# A nanobody on the helical face of a HipA family toxin

The target is a HipA family toxin of a type II toxin-antitoxin system, from Caudoviricetes; the sequence shown may be one domain of it. The binder is a nanobody, numbered sequentially along the chain shown.

Target sequence: MLEHNWKYERYKDEYLGKSHKFLENELNYYTKKLDKLQHKLEINRKNMTYINKYFNRMSERKYLWKINAIEEILNEYNSKYKLGSVL

Starting binder sequence: QVQLVESGGGLVQAGGSLRLSCAASGSNLRILIEGWYRQAPGKERELVAAIYIAGSTNYADSVKGRFTISRDNAKNTVYLQMNSLKPEDTAVYYCNFKIRVGSGGNVSIEDYWGKGTPVTVSS

Predicted starting complex, target first:
Amino acid sequence: MLEHNWKYERYKDEYLGKSHKFLENELNYYTKKLDKLQHKLEINRKNMTYINKYFNRMSERKYLWKINAIEEILNEYNSKYKLGSVL
Amino acid sequence: QVQLVESGGGLVQAGGSLRLSCAASGSNLRILIEGWYRQAPGKERELVAAIYIAGSTNYADSVKGRFTISRDNAKNTVYLQMNSLKPEDTAVYYCNFKIRVGSGGNVSIEDYWGKGTPVTVSS
Repeated sequence: MLEHNWKYERYKDEYLGKSHKFLENELNYYTKKLDKLQHKLEINRKNMTYINKYFNRMSERKYLWKINAIEEILNEYNSKYKLGSVL
Repeated sequence: QVQLVESGGGLVQAGGSLRLSCAASGSNLRILIEGWYRQAPGKERELVAAIYIAGSTNYADSVKGRFTISRDNAKNTVYLQMNSLKPEDTAVYYCNFKIRVGSGGNVSIEDYWGKGTPVTVSS
């Protein structure tokens, strides 16, 4: 089994049961982290060593996984509230 | 299947302005980066401008202060406002979208490119 699937499920488990507001703050945080990282990768593209590129790509993957996990849970919350908003 | 539709190129006199647009078709696109590249005859394709997921921007030194990238997230559209155009801005301009594809832990980043729109700046 690929390691990234295992890590994704662990991130999702960490976010399950968190409030909508907590998850929105986390989403904003990692969105900004990803933005800064991708901007850095482009600016420094010619000057990065192979090892630096490798670790930056690992960080990029991590941020993508966290964003995806949070978005999946928020989408489930929003769908659940819409279906249950007969309250 | 994502499809990009570019518009706004053409012939313009030096000192003039053009506005390029590029819209991505499709629903629920998870866009990371939208950008404009250009390629002049005999030269390699170069980055002109990019806008990232949280709204930070990057510009080529040769266009800073003259070009502005912007986007409309509701329309999946990126724009390039090109002011104070010079003959050396003559090129084919390509839009590029980098989009998250795949579910959950199988996410990847895929590049989508427009067909290109020619811009000619006459002196």

The binder covers a helical surface of mixed character. Leu34, Leu64 and Trp65 of the target offer greasy patches, while Asp35, Glu42 and Glu71 make much of the surroundings acidic. Gln38, His39 and Asn68 add polar groups.

In the starting model, the binder's CDR2 runs along the target's Thr31, Asp35 and His39, with several hydrogen bonds to Asp35. CDR3 reaches Leu64, Trp65, Asn68 and Glu71, where the binder's Arg100 forms a salt bridge with Glu71. Leu32 and Ile33 in CDR1 rest on the target's Leu64 and Gln38.

Structures and binding outcomes alike are computed, not measured, so every effect described here is a prediction. Each mutant is compared with the parent sequence, meaning the best design reached so far.

## A54K/N58S/N106L

The A54K/N58S/N106L mutant is predicted to be a weaker hit than the parent sequence, which stays as it was. Ala54, in CDR2, touches the target's Thr31, Lys32 and Asp35, and its backbone hydrogen-bonds to Asp35. Lys54 keeps all this and adds a hydrogen bond to Asn28. Ser58 gains a hydrogen bond to the target's His39, while Leu106, in CDR3, loses a slight contact with Asn5. One possible cost is the positive charge of Lys54 beside the target's Lys32, but the replacements are not separated.

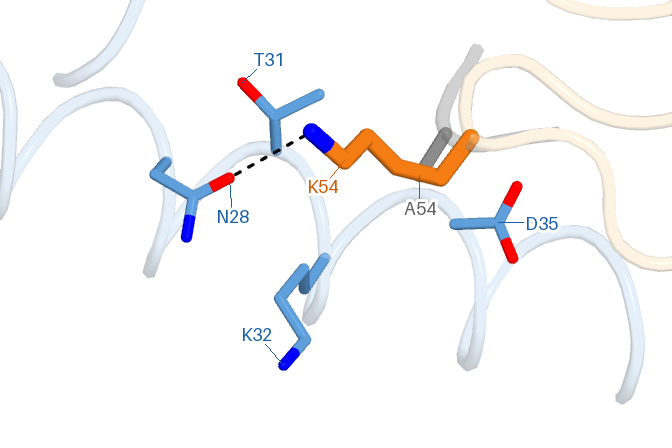
Close-up of A54K near the target's Asn28, Thr31, Lys32 and Asp35, with the old side chain gray, the new one orange and target residues blue. Each close-up shows one of several predicted models, with close polar atoms joined by dashes; the text goes by what most predictions agree on, which may be fewer bonds.

## D111S

For this binder, the D111S replacement is predicted to help binding, and it is carried forward. Position 111 lies late in CDR3 and has no steady contact with the target, either as aspartate or as serine. The only recorded gain is nearby, where the binder's Ile109 now also touches the target's Glu60. The contacts explain little, though removing a negative charge may suit a binder that faces an acidic surface.

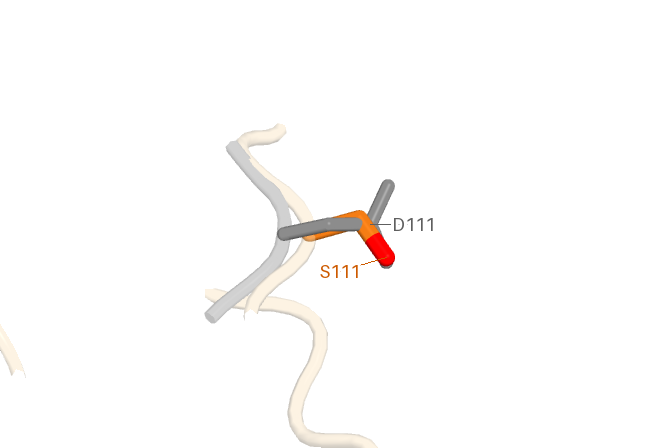
Close-up of D111S, with no target residue close enough to be drawn.

## S56N

Introduced into the binder, S56N gives a predicted affinity that is compromised, so the parent sequence is kept. Ser56, in CDR2, hydrogen-bonds to the target's Asp35 through both its backbone and its side chain. Asn56 gives up both bonds and rests against Asn28 as the whole pose shifts. The binder's Arg30 gains a hydrogen bond to Asn68, and Leu32 moves from Leu64 to Thr31 and Ile67. Ile33 and Leu47, however, lose the target's Gln38 and Glu42. The lost bonds to Asp35 probably contribute to the decline.

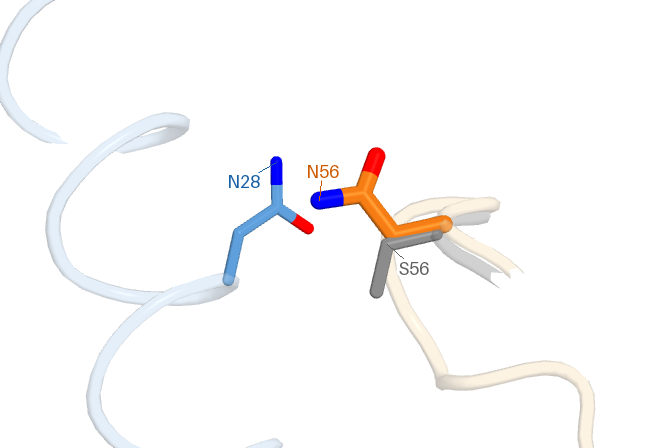
Close-up of S56N near the target's Asn28, with the old binder laid onto the new pose.

## I53P/S56N/G104A

The predicted change in binding for I53P/S56N/G104A is a decrease, and a large one; the parent sequence is retained. In that parent, Ile53 touches the target's Thr31 and Asp35, Ser56 hydrogen-bonds to Asp35, and the backbone of Gly104 in CDR3 hydrogen-bonds to Asn68. The model cannot place the mutant reliably, so its new contacts cannot be read. Proline's rigid ring may disturb CDR2, but nothing here isolates its share from that of the other replacements.

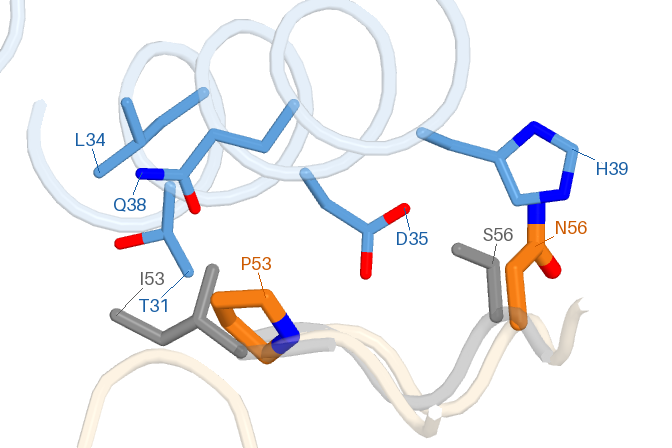
Close-up of I53P and S56N, laid onto the earlier design's pose, near the target's Thr31, Leu34, Asp35, Gln38 and His39.

## I53Y/N58S/G102A

Put simply, I53Y/N58S/G102A is predicted to make this binder stick to the target far less tightly, and the parent sequence is unchanged. The mutant adopts a different pose. Tyr53 leaves the target's Thr31 and Asp35 for Leu2, and Ser58 lies against Asn28 instead of skirting His39, Glu42 and Ile43. Ala102, in CDR3, loses the light touch that Gly102 has on Asn68. With the whole binder relocated, the contacts do not show which replacement matters most.

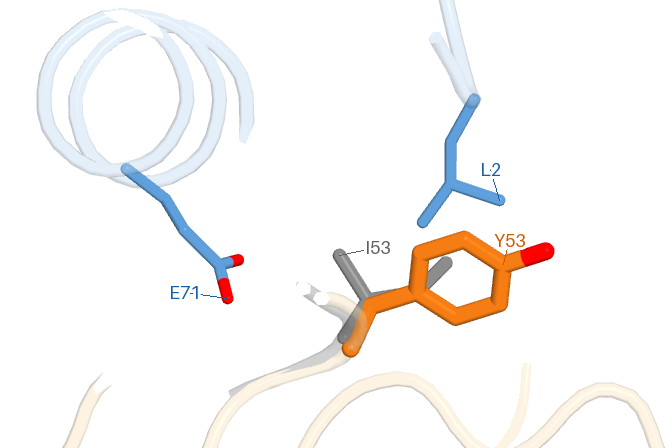
Close-up of I53Y near the target's Leu2 and Glu71, with the old binder laid onto the new pose.

## N106I

The N106I mutant is predicted to be a weaker hit than the parent sequence, which remains in place. Asn106 sits in CDR3 at the edge of the interface, brushing the target's Met1. Ile106 makes a firmer, greasy contact with Leu2, but the neighboring Val107 loses its contact with the target's Asn68. The new hydrophobic contact may not repay that loss.

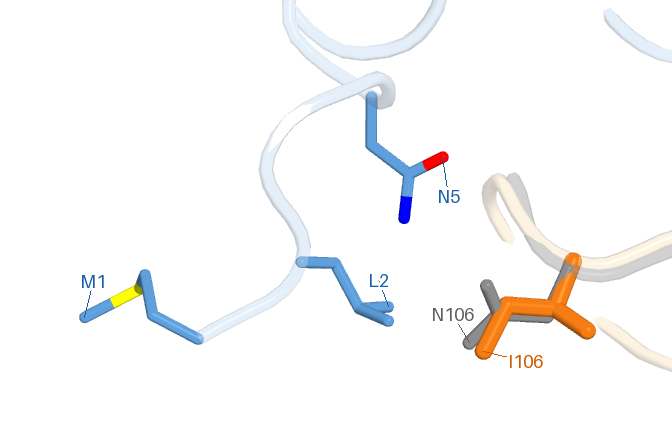
Close-up of N106I near the target's Met1, Leu2 and Asn5.

## G104R

For this binder, the G104R replacement is predicted to be binding-neutral, and the parent sequence is kept. Gly104 contributes a backbone hydrogen bond to the target's Asn68, which Arg104 preserves. The new side chain also touches Tyr8 and Glu72 and forms salt bridges with Glu9 and Glu72. It comes close to Lys12 as well, and repulsion between these like charges may offset the gains.

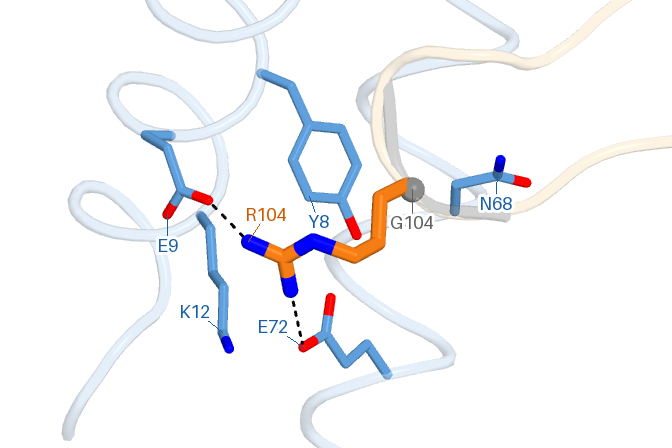
Close-up of G104R near the target's Tyr8, Glu9, Lys12, Asn68 and Glu72.

## I53R

Introduced into the binder, I53R gives a predicted affinity that is improved, and Arg53 joins the parent sequence. Ile53 touches the target's Thr31 and Asp35. Arg53 stays on Thr31, and its backbone hydrogen-bonds to Asp35. Around it, the binder's Leu32 trades Leu64 for Leu34, Tyr37 gains a hydrogen bond to Glu42, and Asn58 settles on His39. Ala54 loses its side-chain contacts with Lys32 and Asp35. A positive charge near the acidic Asp35 is a plausible source of the gain.

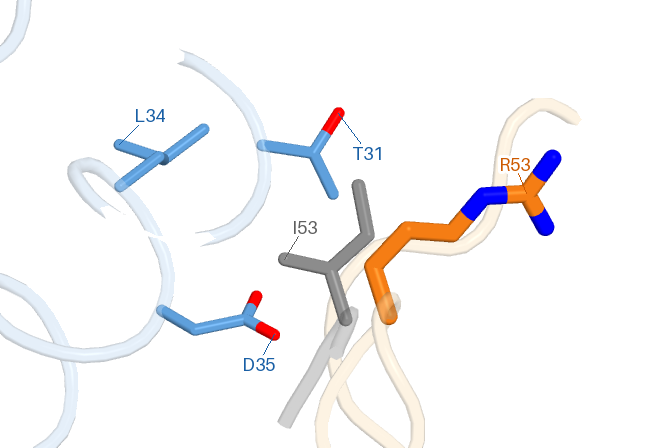
Close-up of I53R near the target's Thr31, Leu34 and Asp35.

## R53I/S56G/I109L

The predicted change in binding for R53I/S56G/I109L is a decrease, and the parent sequence stands. Ile53 now lies against the target's Leu27, without the backbone bond to Asp35, and Gly56 makes a backbone hydrogen bond to Asn28. In CDR3, Leu109 swaps Glu60 and Leu64 for Leu34 and Gln38. The pose shifts: the binder's Arg30 gains a salt bridge with Glu71, while Ile33 loses Gln38 and Tyr37 loses Glu42. Removing the positive charge of Arg53 may contribute, but the replacements are not separated.

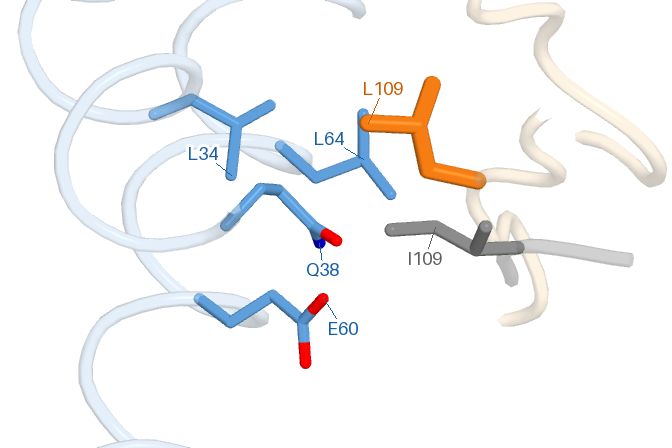
Close-up of I109L near the target's Leu34, Gln38, Glu60 and Leu64.

## R53I/S56G/S108R

Put simply, R53I/S56G/S108R is predicted to make this binder stick to the target far less tightly, so the parent sequence is retained. Ile53 and Gly56 again turn to the target's Leu27 and Asn28 as the pose shifts. Leu32 and Ile33 move onto Thr31, and the contacts of Ile33 with Gln38 and of Tyr37 with Glu42 disappear. In CDR3, Arg108 merely grazes Leu64, much as Ser108 does. The contacts do not explain why the predicted loss is so large.

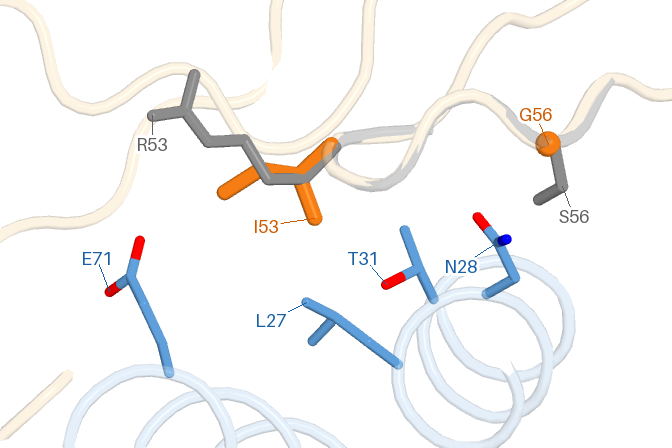
Close-up of R53I and S56G near the target's Leu27, Asn28, Thr31 and Glu71, with the old binder laid onto the new pose.

## R100L/S103P/S108R

The R100L/S103P/S108R mutant is predicted to be a stronger hit than the parent sequence, and all three replacements are carried forward. Arg100, in CDR3, touches the target's Leu64, hydrogen-bonds to Asn68 and forms a salt bridge with Glu71. Leu100 only skims Leu64 and Ile67. Pro103 and Arg108 also make slight contacts, with Asn68 and Glu72 and with Leu64 respectively. Elsewhere, the binder's Arg30 forms a salt bridge with Glu71, and the backbones of Gly102 and Gly104 gain hydrogen bonds to Asn68 and Glu72. Arg30 may thus replace the charge pairing lost with Arg100, though credit cannot be divided among the replacements.

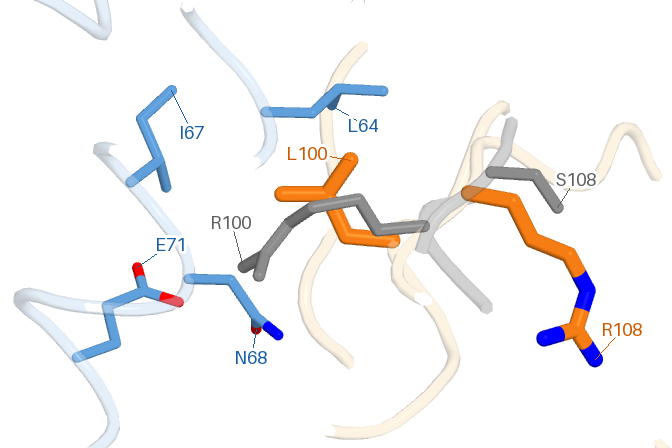
Close-up of R100L and S108R near the target's Leu64, Ile67, Asn68 and Glu71.

## I109L

For this binder, the I109L replacement is predicted to hinder binding, and the parent sequence is unchanged. Ile109, in CDR3, rests against the target's Glu60 and Leu64. Leu109 loses Glu60 and makes only marginal contact with Leu34, Gln38 and Leu64. The pose shifts too, costing the binder's Ile33 its contact with Gln38 and Tyr37 its hydrogen bond to Glu42. The two side chains are equal in size and greasiness, so the difference probably lies in their shape.

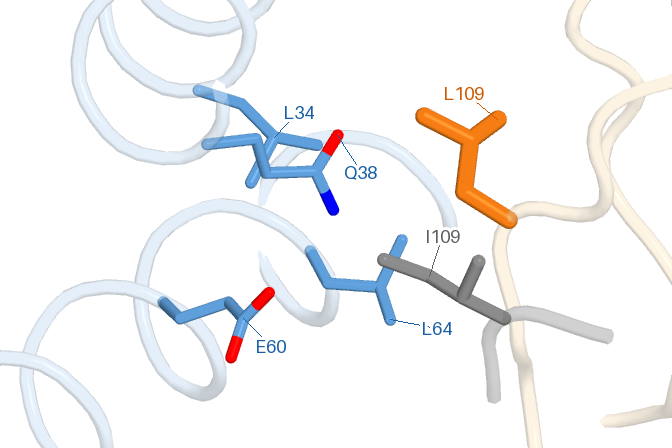
Close-up of I109L near the target's Leu34, Gln38, Glu60 and Leu64.

## L32I/Y52F/I109L

Introduced into the binder, L32I/Y52F/I109L gives a predicted affinity that is severely compromised, and the parent sequence is kept. Leu32, in CDR1, touches the target's Leu34 and Gln38; Ile32 has no steady contact. Tyr52, in CDR2, spans Asp35, Gln38 and His39, whereas Phe52 keeps only Asp35. Leu109 again contacts the target weakly. I109L is unfavorable alone, but the predicted drop here is larger. Losing tyrosine's polar hydroxyl may add to it, although L32I and Y52F are not tested apart.

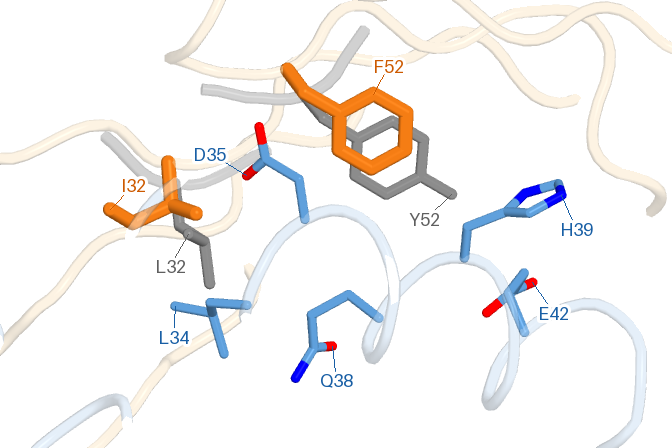
Close-up of Y52F and L32I near the target's Leu34, Asp35, Gln38, His39 and Glu42.

## G104Y

The predicted change in binding for G104Y is a large decrease, and the parent sequence stays. The backbone of Gly104 hydrogen-bonds to the target's Asn68 and Glu72. Tyr104 loses both bonds, although its ring lies against Asn68, Glu71 and Glu72. The backbone bonds of Gly102 to Asn68 and of Gly105 to Trp65 vanish as well. The bulky ring probably disturbs the close approach of the CDR3 backbone to the target.

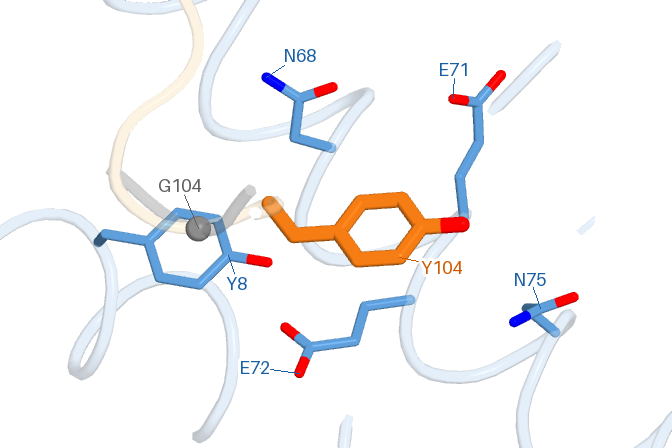
Close-up of G104Y near the target's Tyr8, Asn68, Glu71, Glu72 and Asn75.

## N58S

Put simply, N58S is predicted to make this binder stick to the target just as before, and Asn58 is kept. Asn58, in CDR2, touches the target's His39 and hydrogen-bonds to it, while the smaller Ser58 only grazes it. The binder's Tyr52 gains a hydrogen bond to His39, which may compensate, even though Gly102 loses its backbone bond to Asn68.

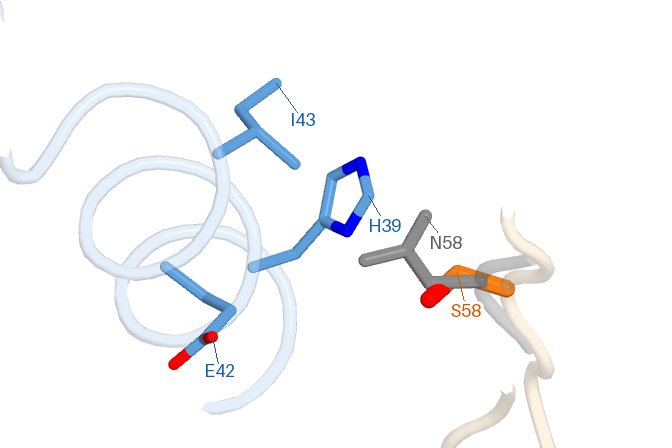
Close-up of N58S near the target's His39, Glu42 and Ile43.

## N58T

The N58T mutant is predicted to be a comparable hit to the parent sequence, which is not altered. Thr58 stays against the target's His39 but lacks the hydrogen bond made by Asn58. Tyr52 again forms one to His39, which may balance the loss.

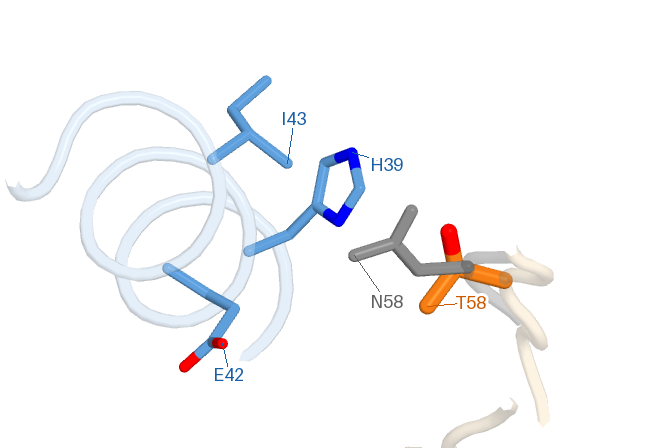
Close-up of N58T near the target's His39, Glu42 and Ile43.

## Y52N/A54H/L100Y

For this binder, Y52N/A54H/L100Y is predicted to hinder binding strongly, and the parent sequence is retained. Asn52 keeps only a slight contact with the target's Asp35, and His54 loses the backbone hydrogen bond that Ala54 makes there. Tyr100 does gain contacts with Leu64 and Ile67 and a hydrogen bond to Glu71. Meanwhile, the binder's Leu47, Arg53 and Asn58 lose their links to Glu42, Asp35 and His39. Asn52 is probably too small to cover the surface that Tyr52 does, though the replacements are not separated.

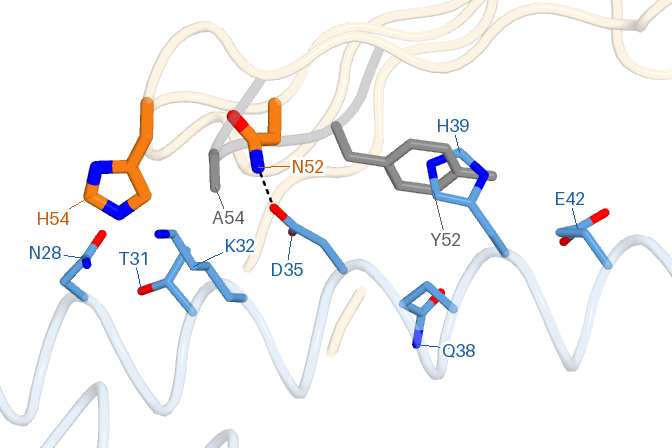
Close-up of Y52N and A54H near the target's Asn28, Thr31, Lys32, Asp35, Gln38, His39 and Glu42.

## R108F

Introduced into the binder, R108F gives a predicted affinity that is conserved, and Arg108 is kept. Arginine and phenylalanine both only skim the target's Leu64 from this CDR3 position. Gly102 loses its backbone bond to Asn68, and Val107 its contact with Trp65. The similar outcome suggests that the side chain at 108 matters little.

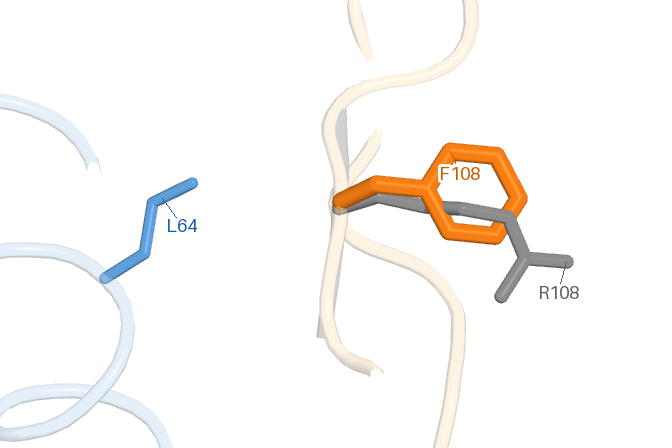
Close-up of R108F near the target's Leu64.

## S56L

The predicted change in binding for S56L is none, and the parent sequence keeps Ser56. In this parent, Ser56 only grazes the target's Asp35. Leu56 lies against Asp35 and His39, and Ala54 regains Lys32, but Asn58 loses its hydrogen bond to His39. The gains and the loss may cancel.

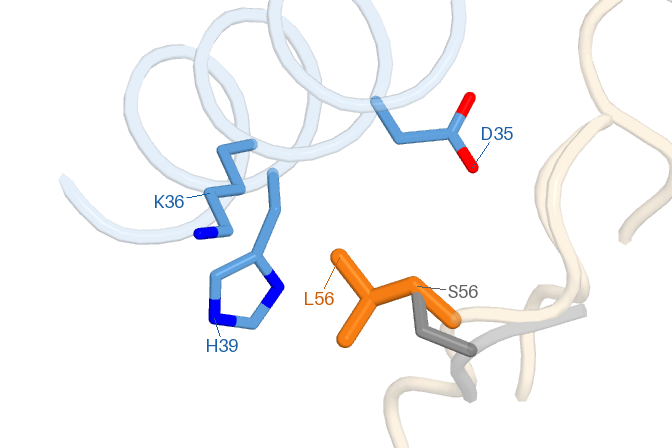
Close-up of S56L near the target's Asp35, Lys36 and His39.

## The best design

The best design carries I53R, R100L, S103P, S108R and D111S, and its predicted binding is far better than that of the starting sequence.

Best binder sequence: QVQLVESGGGLVQAGGSLRLSCAASGSNLRILIEGWYRQAPGKERELVAAIYRAGSTNYADSVKGRFTISRDNAKNTVYLQMNSLKPEDTAVYYCNFKILVGPGGNVRIESYWGKGTPVTVSS

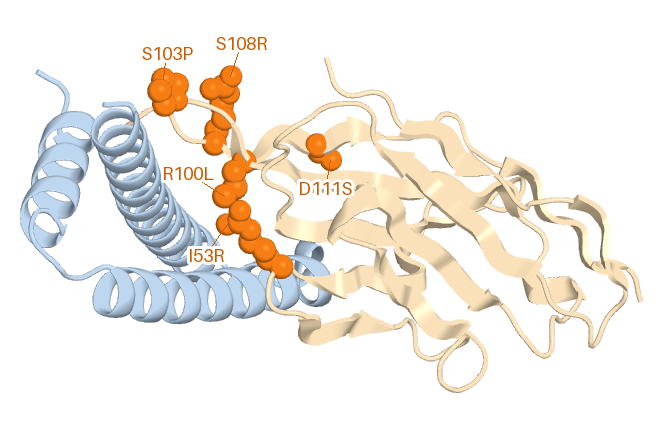
The whole complex, with the target pale blue, the binder pale orange and the side chains that differ from the start shown as orange spheres.

## What this target wants from a binder

The predictions favor a binder that meets the acidic helical surface with well-placed positive charge. Arg53 is preferred to isoleucine when changed alone, and the best model pairs both Arg53 and Arg30 with the target's Glu71. Removing the negative charge at position 111 also helps, although no contact there explains why.

CDR2 appears to need Tyr52, whose broad, polar-tipped ring covers Asp35, Gln38 and His39; its replacements fare badly, but only in combinations. Ala54 likewise seems best left small, with the same doubt. Position 58 tolerates asparagine, serine or threonine. Position 56 depends on its setting: asparagine hurts in an earlier parent, while leucine is neutral in a later one.

In CDR3, Ile109 suits the patch at Glu60 and Leu64 better than leucine does. Gly104 supports backbone hydrogen bonds to Asn68 and Glu72; arginine is tolerated there in an earlier parent, but tyrosine is strongly disfavored. Asn106 is better left polar than changed to isoleucine, and position 108 accepts arginine or phenylalanine. Leu100 arrives only alongside Pro103 and Arg108, so its own value is unknown. In CDR1, Leu32 fits against Leu34 and Gln38, though isoleucine is tried there only in company.

What to avoid, then, is a bulky aromatic at 104, the loss of Arg53, and any change that gains a local contact while shifting the pose away from Gln38 and Glu42.